# Substitutions in a minibinder against a phage head-tail connector protein

The starting design is a helical minibinder of 71 residues, modelled against the phage gp6-like head-tail connector protein from Rhodovulum.

Target sequence: MILEETPPPGVSVEAYKRASHWEGDADDARIGACLAAAQSAVETATRRPLTPRRVCFETAAGQGRRWWVPVAPVRALLGVSWSGGELSAEAARLLFPDSEPQILFAPGAFAGVPEGAALSIVLDVGPDTVPPTLAQAVILIARDWLDAGIAIETVESPRIAFGARALIRQMRYRRPGIWCRR

Starting design: SLARRRLRRLVEDADSLSPAEIGRRLAAIIMQYPEVGDELGPEFLEAMVYAVLGSPKGKEEILEIIRKYLS

This is the structural model for those sequences.
């Protein structure tokens, strides 16, 4: 389950150091932590994973034929299951994976599946390459935190700068809906 | 809701988790249920980031936000 693993970085420490003209290796751990935090912020705010990972989404059966994925982009549909088993490979199709990813279920796909049963939909999500705009947002956020010298013991929460928020707003994925009968 | 169950488990496990672990687990839960991020409110994102950076105060803020959401 992906929940227990750190996602791959979208902006490496080496890429950040080169972009910021940062010298030496003494701060690599601190830079890495700030980049990971910035990536988490950007992914959460945009609903866009920046790097590939598997995610298990959960929803209830019997709500229609079309389920809109809550994040984008999607690379592949890996499977759909419930407590009684797995649906066949032909039961579900991934459509519009880069723009408005959705799973279209074939007629009869839920034969033998109780209405309201918990479905697990496992998807490989995230882009092949980090969008440059979102990489820029990660860099801007991490830079502001590193420049401010955020200390672990301080009380003040880090702030996301206006410029990075504008990039996030520009790139935010808007889920069209949850379920559609058609 | 399944999202609420996952968040409740995170709160229950909190004493055994570092701030960074809590921050990472919250981020993973929000990836599964992004609409919950909207429901947690604007302060959760900064608290989550602070926790991922290793802040004990970030951990406390996240738990307070989650407890309010679950109540």
């Amino acid at each position: 389950m992906i929940l227990e693993e750190t996602p791959p970085p979208g902006v490496s420490v080496e890429a950040y150091k080169r972009a910021s003209h940062w010298e030496g290796d003494a701060d690599d751990a601190r830079i890495g932590a700030c980049l990971a935090a910035a990536q988490s912020a950007v992914e959460t705010a945009t609903r866009r994973p920046l790097t590939p990972r598997r995610v298990c989404f959960e929803t209830a059966a019997g709500q229609g034929r079309r389920w809109w994925v809550p994040v984008a982009p999607v690379r592949a549909l890996l499977g759909v299951s419930w407590s009684g088993g797995e649906l066949s490979a032909e039961a579900a199709r991934l459509l519009f994976p880069d723009s408005e990813p959705q799973i279209l279920f074939a007629p009869g796909a839920f034969a033998g599946v109780p209405e309201g049963a918990a479905l697990s939909i496992v998807l490989d999500v995230g882009p092949d390459t980090v969008p440059p705009t979102l990489a820029q947002a990660v860099i801007l956020i991490a830079r502001d935190w590193l420049d401010a010298g955020i200390a672990i013991e301080t009380v003040e929460s880090p702030r996301i700068a206006f410029g990075a928020r504008a990039l996030i707003r520009q790139m935010r994925y808007r889920r069209p809906g949850i379920w559609c009968r058609r | 809701s399944l999202a609420r169950r996952r968040l409740r488990r995170l709160v229950e496990d909190a004493d055994s988790l570092s701030p960074a672990e809590i921050g990472r687990r919250l981020a993973a839960i929000i990836m599964q249920y992004p609409e919950v991020g909207d429901e947690l409110g604007p302060e959760f994102l900064e608290a989550m980031v602070y926790a991922v950076l290793g802040s004990p105060k970030g951990k406390e803020e996240i738990l307070e936000i989650i407890r309010k959401y679950l109540s």

Binder helix 4 lays L45, M48, V49, V52 and L53 along the target helix spanning C34 to T44, while binder Y50 meets the target loop from T154 to P158. Helix 2 contributes M31 and Q32, and D38 on helix 3 pairs with target R47 and R172. All structures and outcomes here are computed predictions, untested by experiment.

## R6E

R6E decreases predicted affinity. On helix 1, R6 only grazes target L3, whereas the glutamate lies near target E58, suggesting charge repulsion. The starting design remains the current lead.

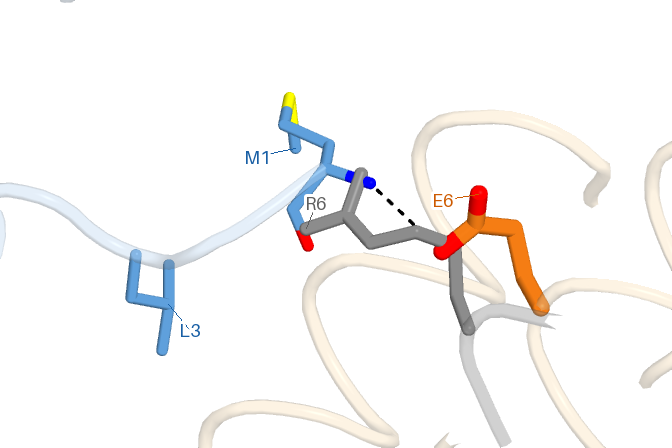
R6E beside target M1 and L3, with the old side chain gray, the new one orange and target residues blue. Throughout, dashed lines are the polar contacts of just the one model drawn; a bond that most other predictions lack is treated as absent in the text.

## L45I/E46I

Predicted binding is reduced with L45I/E46I. L45 touches target A41, T44 and I160, but isoleucine keeps only A41, while I46 settles against target S157. Thinner packing at 45 may be responsible, though the pair does not isolate it.

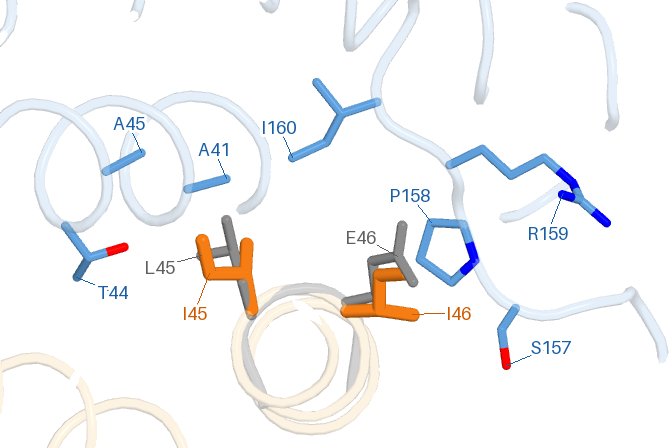
L45I/E46I with target A41, T44, S157 and I160.

## R6W/P34D

R6W/P34D sharply decreases predicted affinity. P34, on helix 3, normally rests against target R47 and P70. This candidate cannot be placed reliably, so contacts cannot show which substitution is responsible.

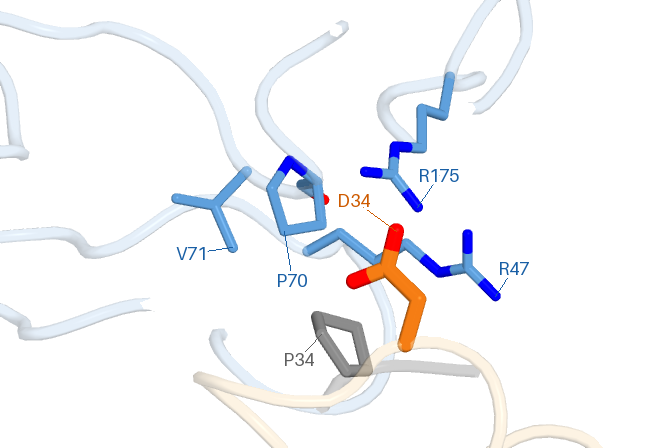
P34D overlaid on the earlier pose, near target R47, P70, V71 and R175.

## A27R/Y50G

With A27R/Y50G, predicted binding is greatly improved. On helix 2, A27 hardly reaches target S40; arginine lies against it and forms a salt bridge with target E43, despite nearby target R53. Glycine gives up Y50's hydrogen bonds and packing with the target loop, and the binder shifts. The new charge pair, the room to resettle, or both may explain the gain. This candidate becomes the current lead.

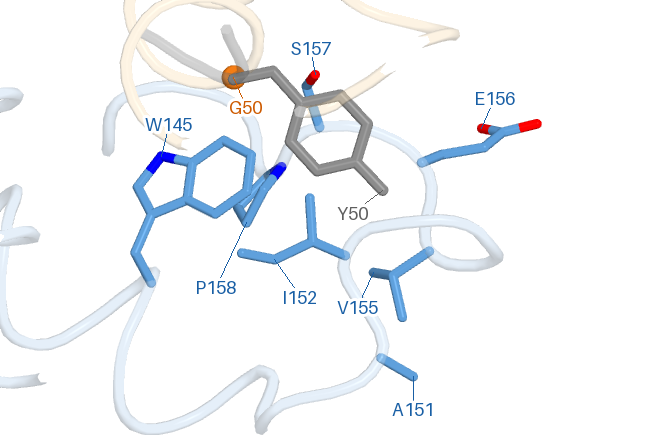
Y50G beside target W145 and V155 to P158.

## V52F

Predicted affinity increases with V52F. In the shifted pose, V52 has no lasting partner, whereas phenylalanine reaches target A37 and S40. Its ring probably fills the space over these small helical residues. V52F joins A27R/Y50G in the current lead.

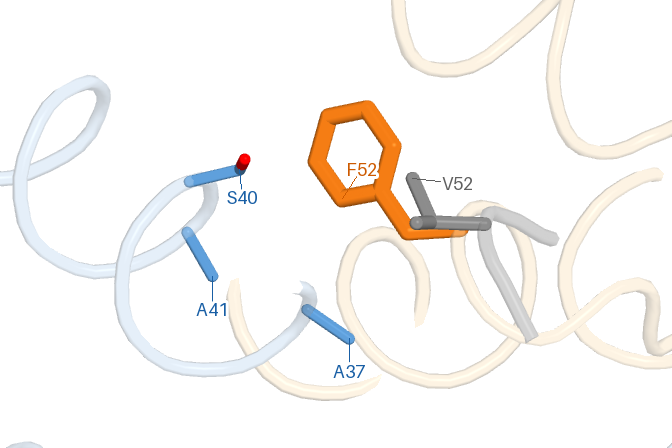
V52F with target A37, S40 and A41.

## G37F/F44W

G37F/F44W reduces predicted binding. F37 adds contacts with target A45, R47 and R172, and W44 keeps those of F44 with target T44 and A45. However, binder D38 loses its salt bridge to target R47, which may outweigh the added packing.

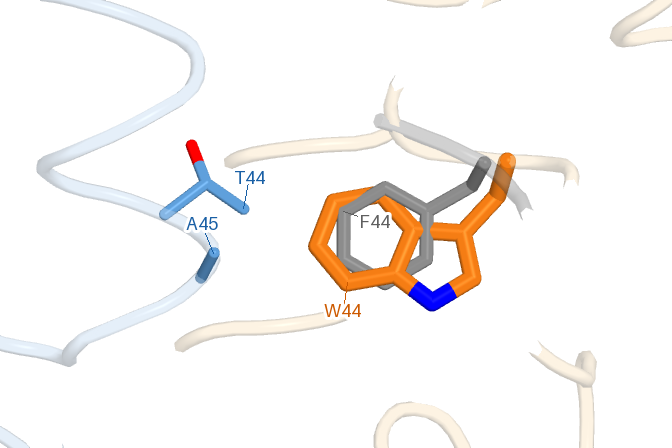
F44W beside target T44 and A45.

## L53I/G54F

Predicted affinity decreases steeply for L53I/G54F. L53 normally nestles among target A33, C34, A37, W145 and I152, with G54 in the following binder loop. Altered branching or added bulk could disturb this corner, but no dependable pose is available to check.

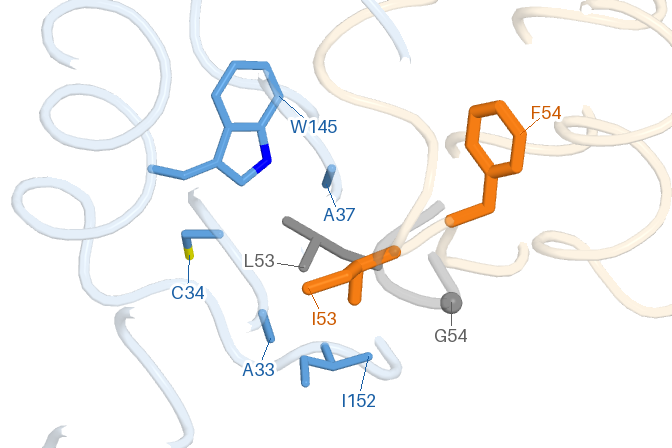
L53I/G54F overlaid on the earlier pose, near target C34, A37, W145 and I152.

## D38Y/E61Q

D38Y/E61Q greatly reduces predicted binding. Tyrosine leans on target R47 and R172 but cannot form the aspartate's salt bridge. On helix 5, Q61 retains the hydrogen bond to target S157, so suspicion falls on position 38.

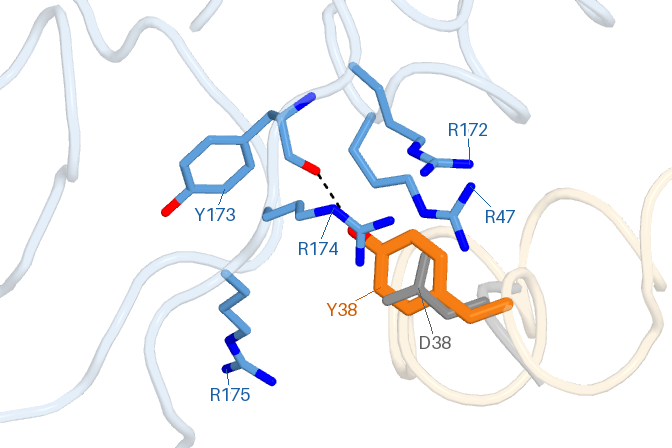
D38Y with target R47 and R172 to R175.

## F52D/E61A

F52D/E61A brings a large decrease in predicted affinity. The ring's contacts with target A37 and S40 disappear, as does E61's hydrogen bond to target S157, and the binder moves. Neither new residue finds a stable partner, and either loss could matter.

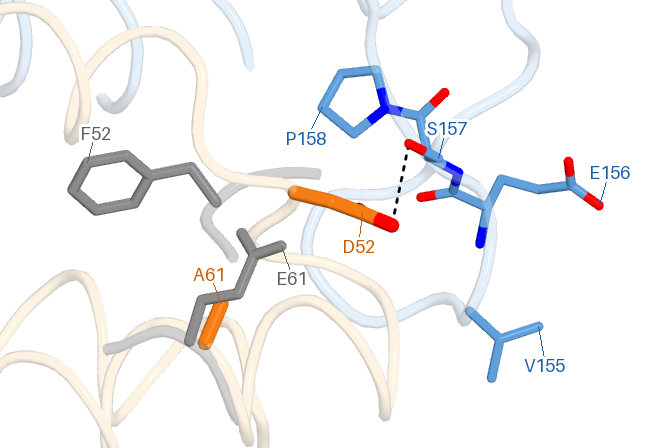
F52D/E61A near target V155 to P158, with the old binder overlaid on the new pose.

## F44L

Predicted binding is essentially unchanged by F44L. The smaller leucine on helix 4 no longer holds against target T44 and A45, suggesting that these contacts are dispensable. The current lead keeps F44.

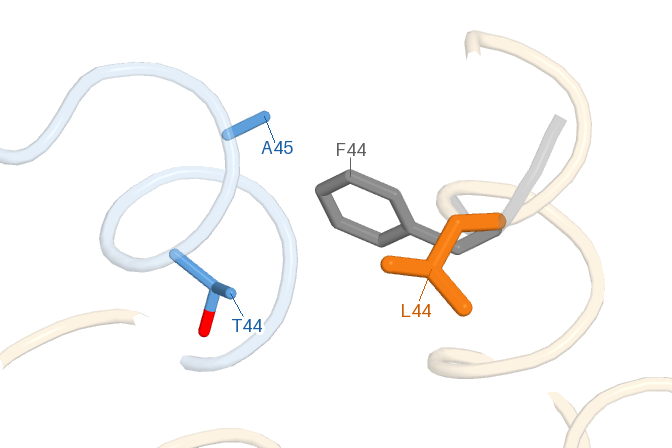
F44L beside target T44 and A45.

## L45F/E46N

With L45F/E46N, predicted affinity decreases. F45 keeps target I168 but trades target A41 and I160 for A45, I141 and R165. N46 loses the glutamate's salt bridge to target R165 and hydrogen bond to the target I160 backbone. The two effects cannot be separated here.

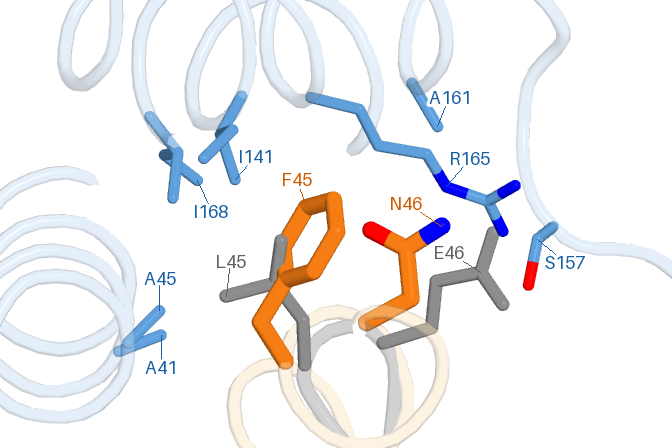
L45F/E46N with target A41, A45, I141, R165 and I168.

## D38S

D38S strongly reduces predicted binding. Short, neutral serine only brushes target R47, and the salt bridge is gone. This arginine-rich patch of the target appears to need a negative partner.

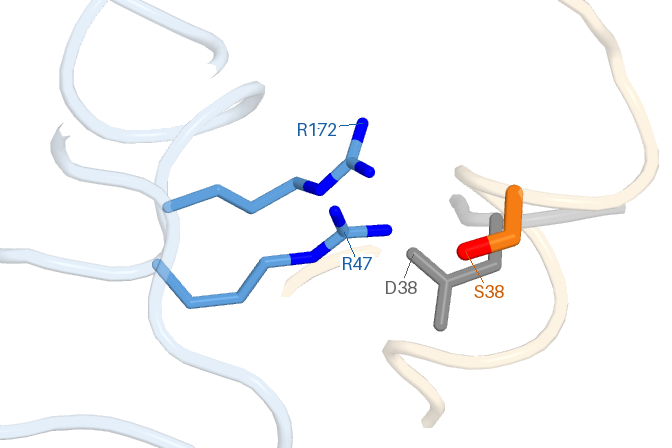
D38S beside target R47 and R172.

## D38Y

D38Y alone sharply decreases predicted affinity, so the earlier loss does not require E61Q. Tyrosine again touches target R47 and R172 without a salt bridge. Small and large neutral replacements both fare badly, pointing to charge as the important property.

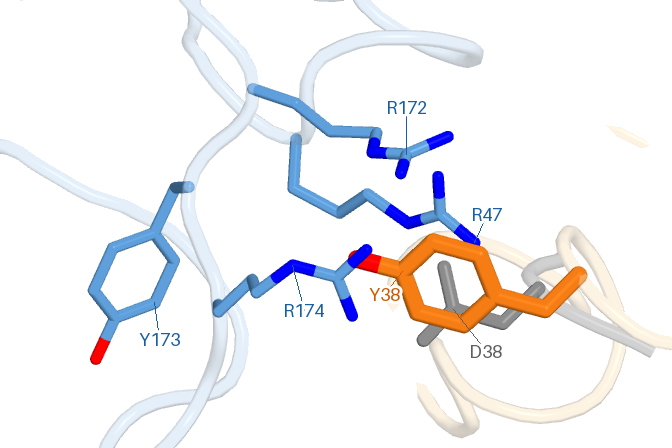
D38Y with target R47 and R172 to R174.

## V49L/G50F

Predicted binding is reduced by V49L/G50F. L49 keeps the valine's partners, target A37, I141 and W145, while F50 adds target I150, T154 and S157. Binder L45 loses target I168, so the extra bulk may unsettle helix 4, although the contacts give no clear explanation.

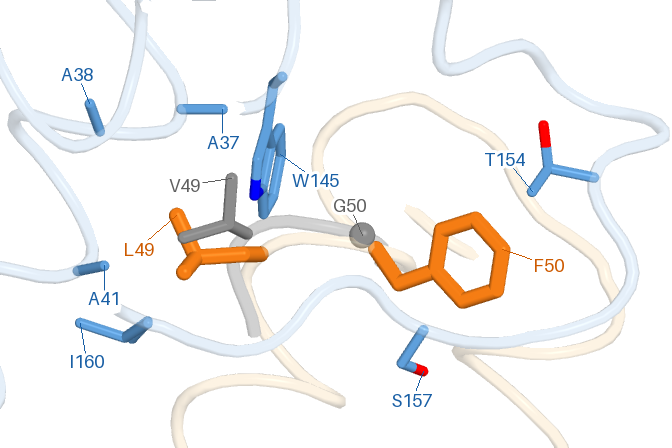
V49L/G50F with target A37, W145, T154 and S157.

## M31Q

M31Q greatly decreases predicted affinity. Methionine sits among target M1, L3, E43, R47 and V71, whereas glutamine meets only target I2. A polar amide probably suits this partly hydrophobic niche less well than a flexible, nonpolar chain.

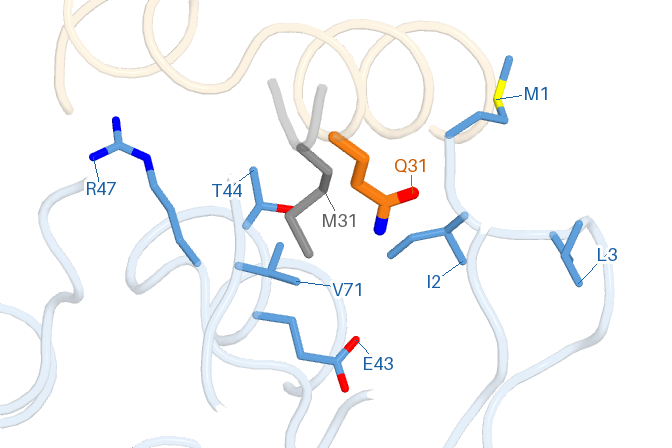
M31Q with target M1, I2, L3, E43, R47 and V71.

## Q32I

For Q32I, predicted binding is much reduced. Glutamine hydrogen bonds to the backbone of target strand residue E58. Isoleucine's side chain cannot do so, and its contact with target M1 seems a poor exchange.

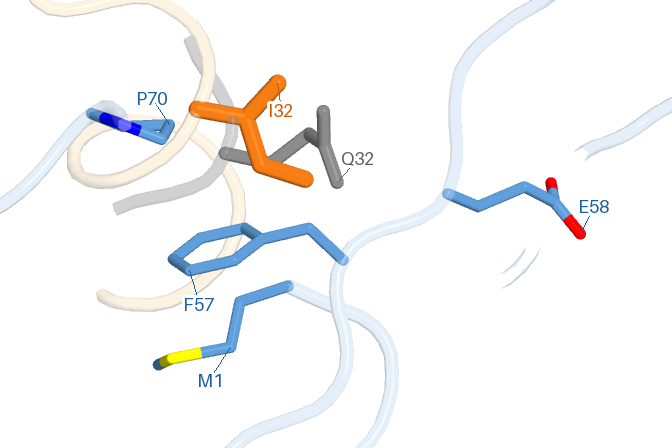
Q32I beside target M1, F57, E58 and P70.

## E46I

E46I leaves predicted affinity about the same. Isoleucine stays against target I160 while giving up the backbone hydrogen bond there and the salt bridge to target R165, so these polar links seem optional. This hints that position 45 drives the losses in the earlier pairs, though one uses a different lead and the other asparagine at 46.

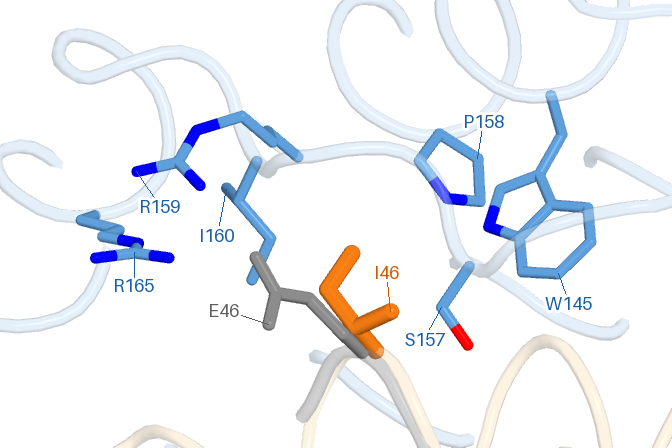
E46I with target R159, I160 and R165.

## A27R/Y50G/V52F

The best design overall carries A27R/Y50G/V52F. Its interface is modelled with confidence, and its predicted binding is greatly improved over the start.

Final design: SLARRRLRRLVEDADSLSPAEIGRRLRAIIMQYPEVGDELGPEFLEAMVGAFLGSPKGKEEILEIIRKYLS

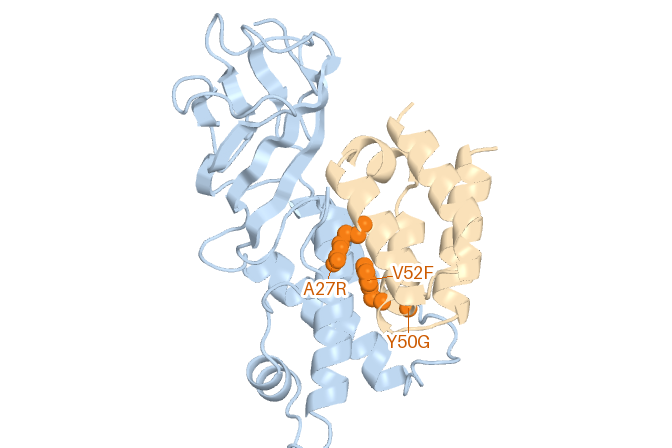
The final complex, with the target pale blue, the binder pale orange and the side chains changed by A27R/Y50G/V52F as orange spheres.

## What this target wants

On binder helices 2 and 3, the predictions favor nonpolar methionine at 31, glutamine at 32 to bond with the target E58 backbone, and a negative charge at 38 facing target R47. They also favor arginine at 27, near target E43, together with glycine at 50, though their separate contributions are unknown.

On helix 4, they favor an aromatic ring at 52 over target A37 and S40. Leucines at 45 and 53 appear worth keeping, on the evidence of paired substitutions only, while 44 tolerates leucine and 46 isoleucine.

The predictions disfavor neutralizing D38, making 31 polar, making 32 nonpolar, or placing an acid at 6 near target E58. Candidates that include phenylalanine in place of glycine at 37, 50 or 54 also have lower predicted affinity, even where they gain contacts.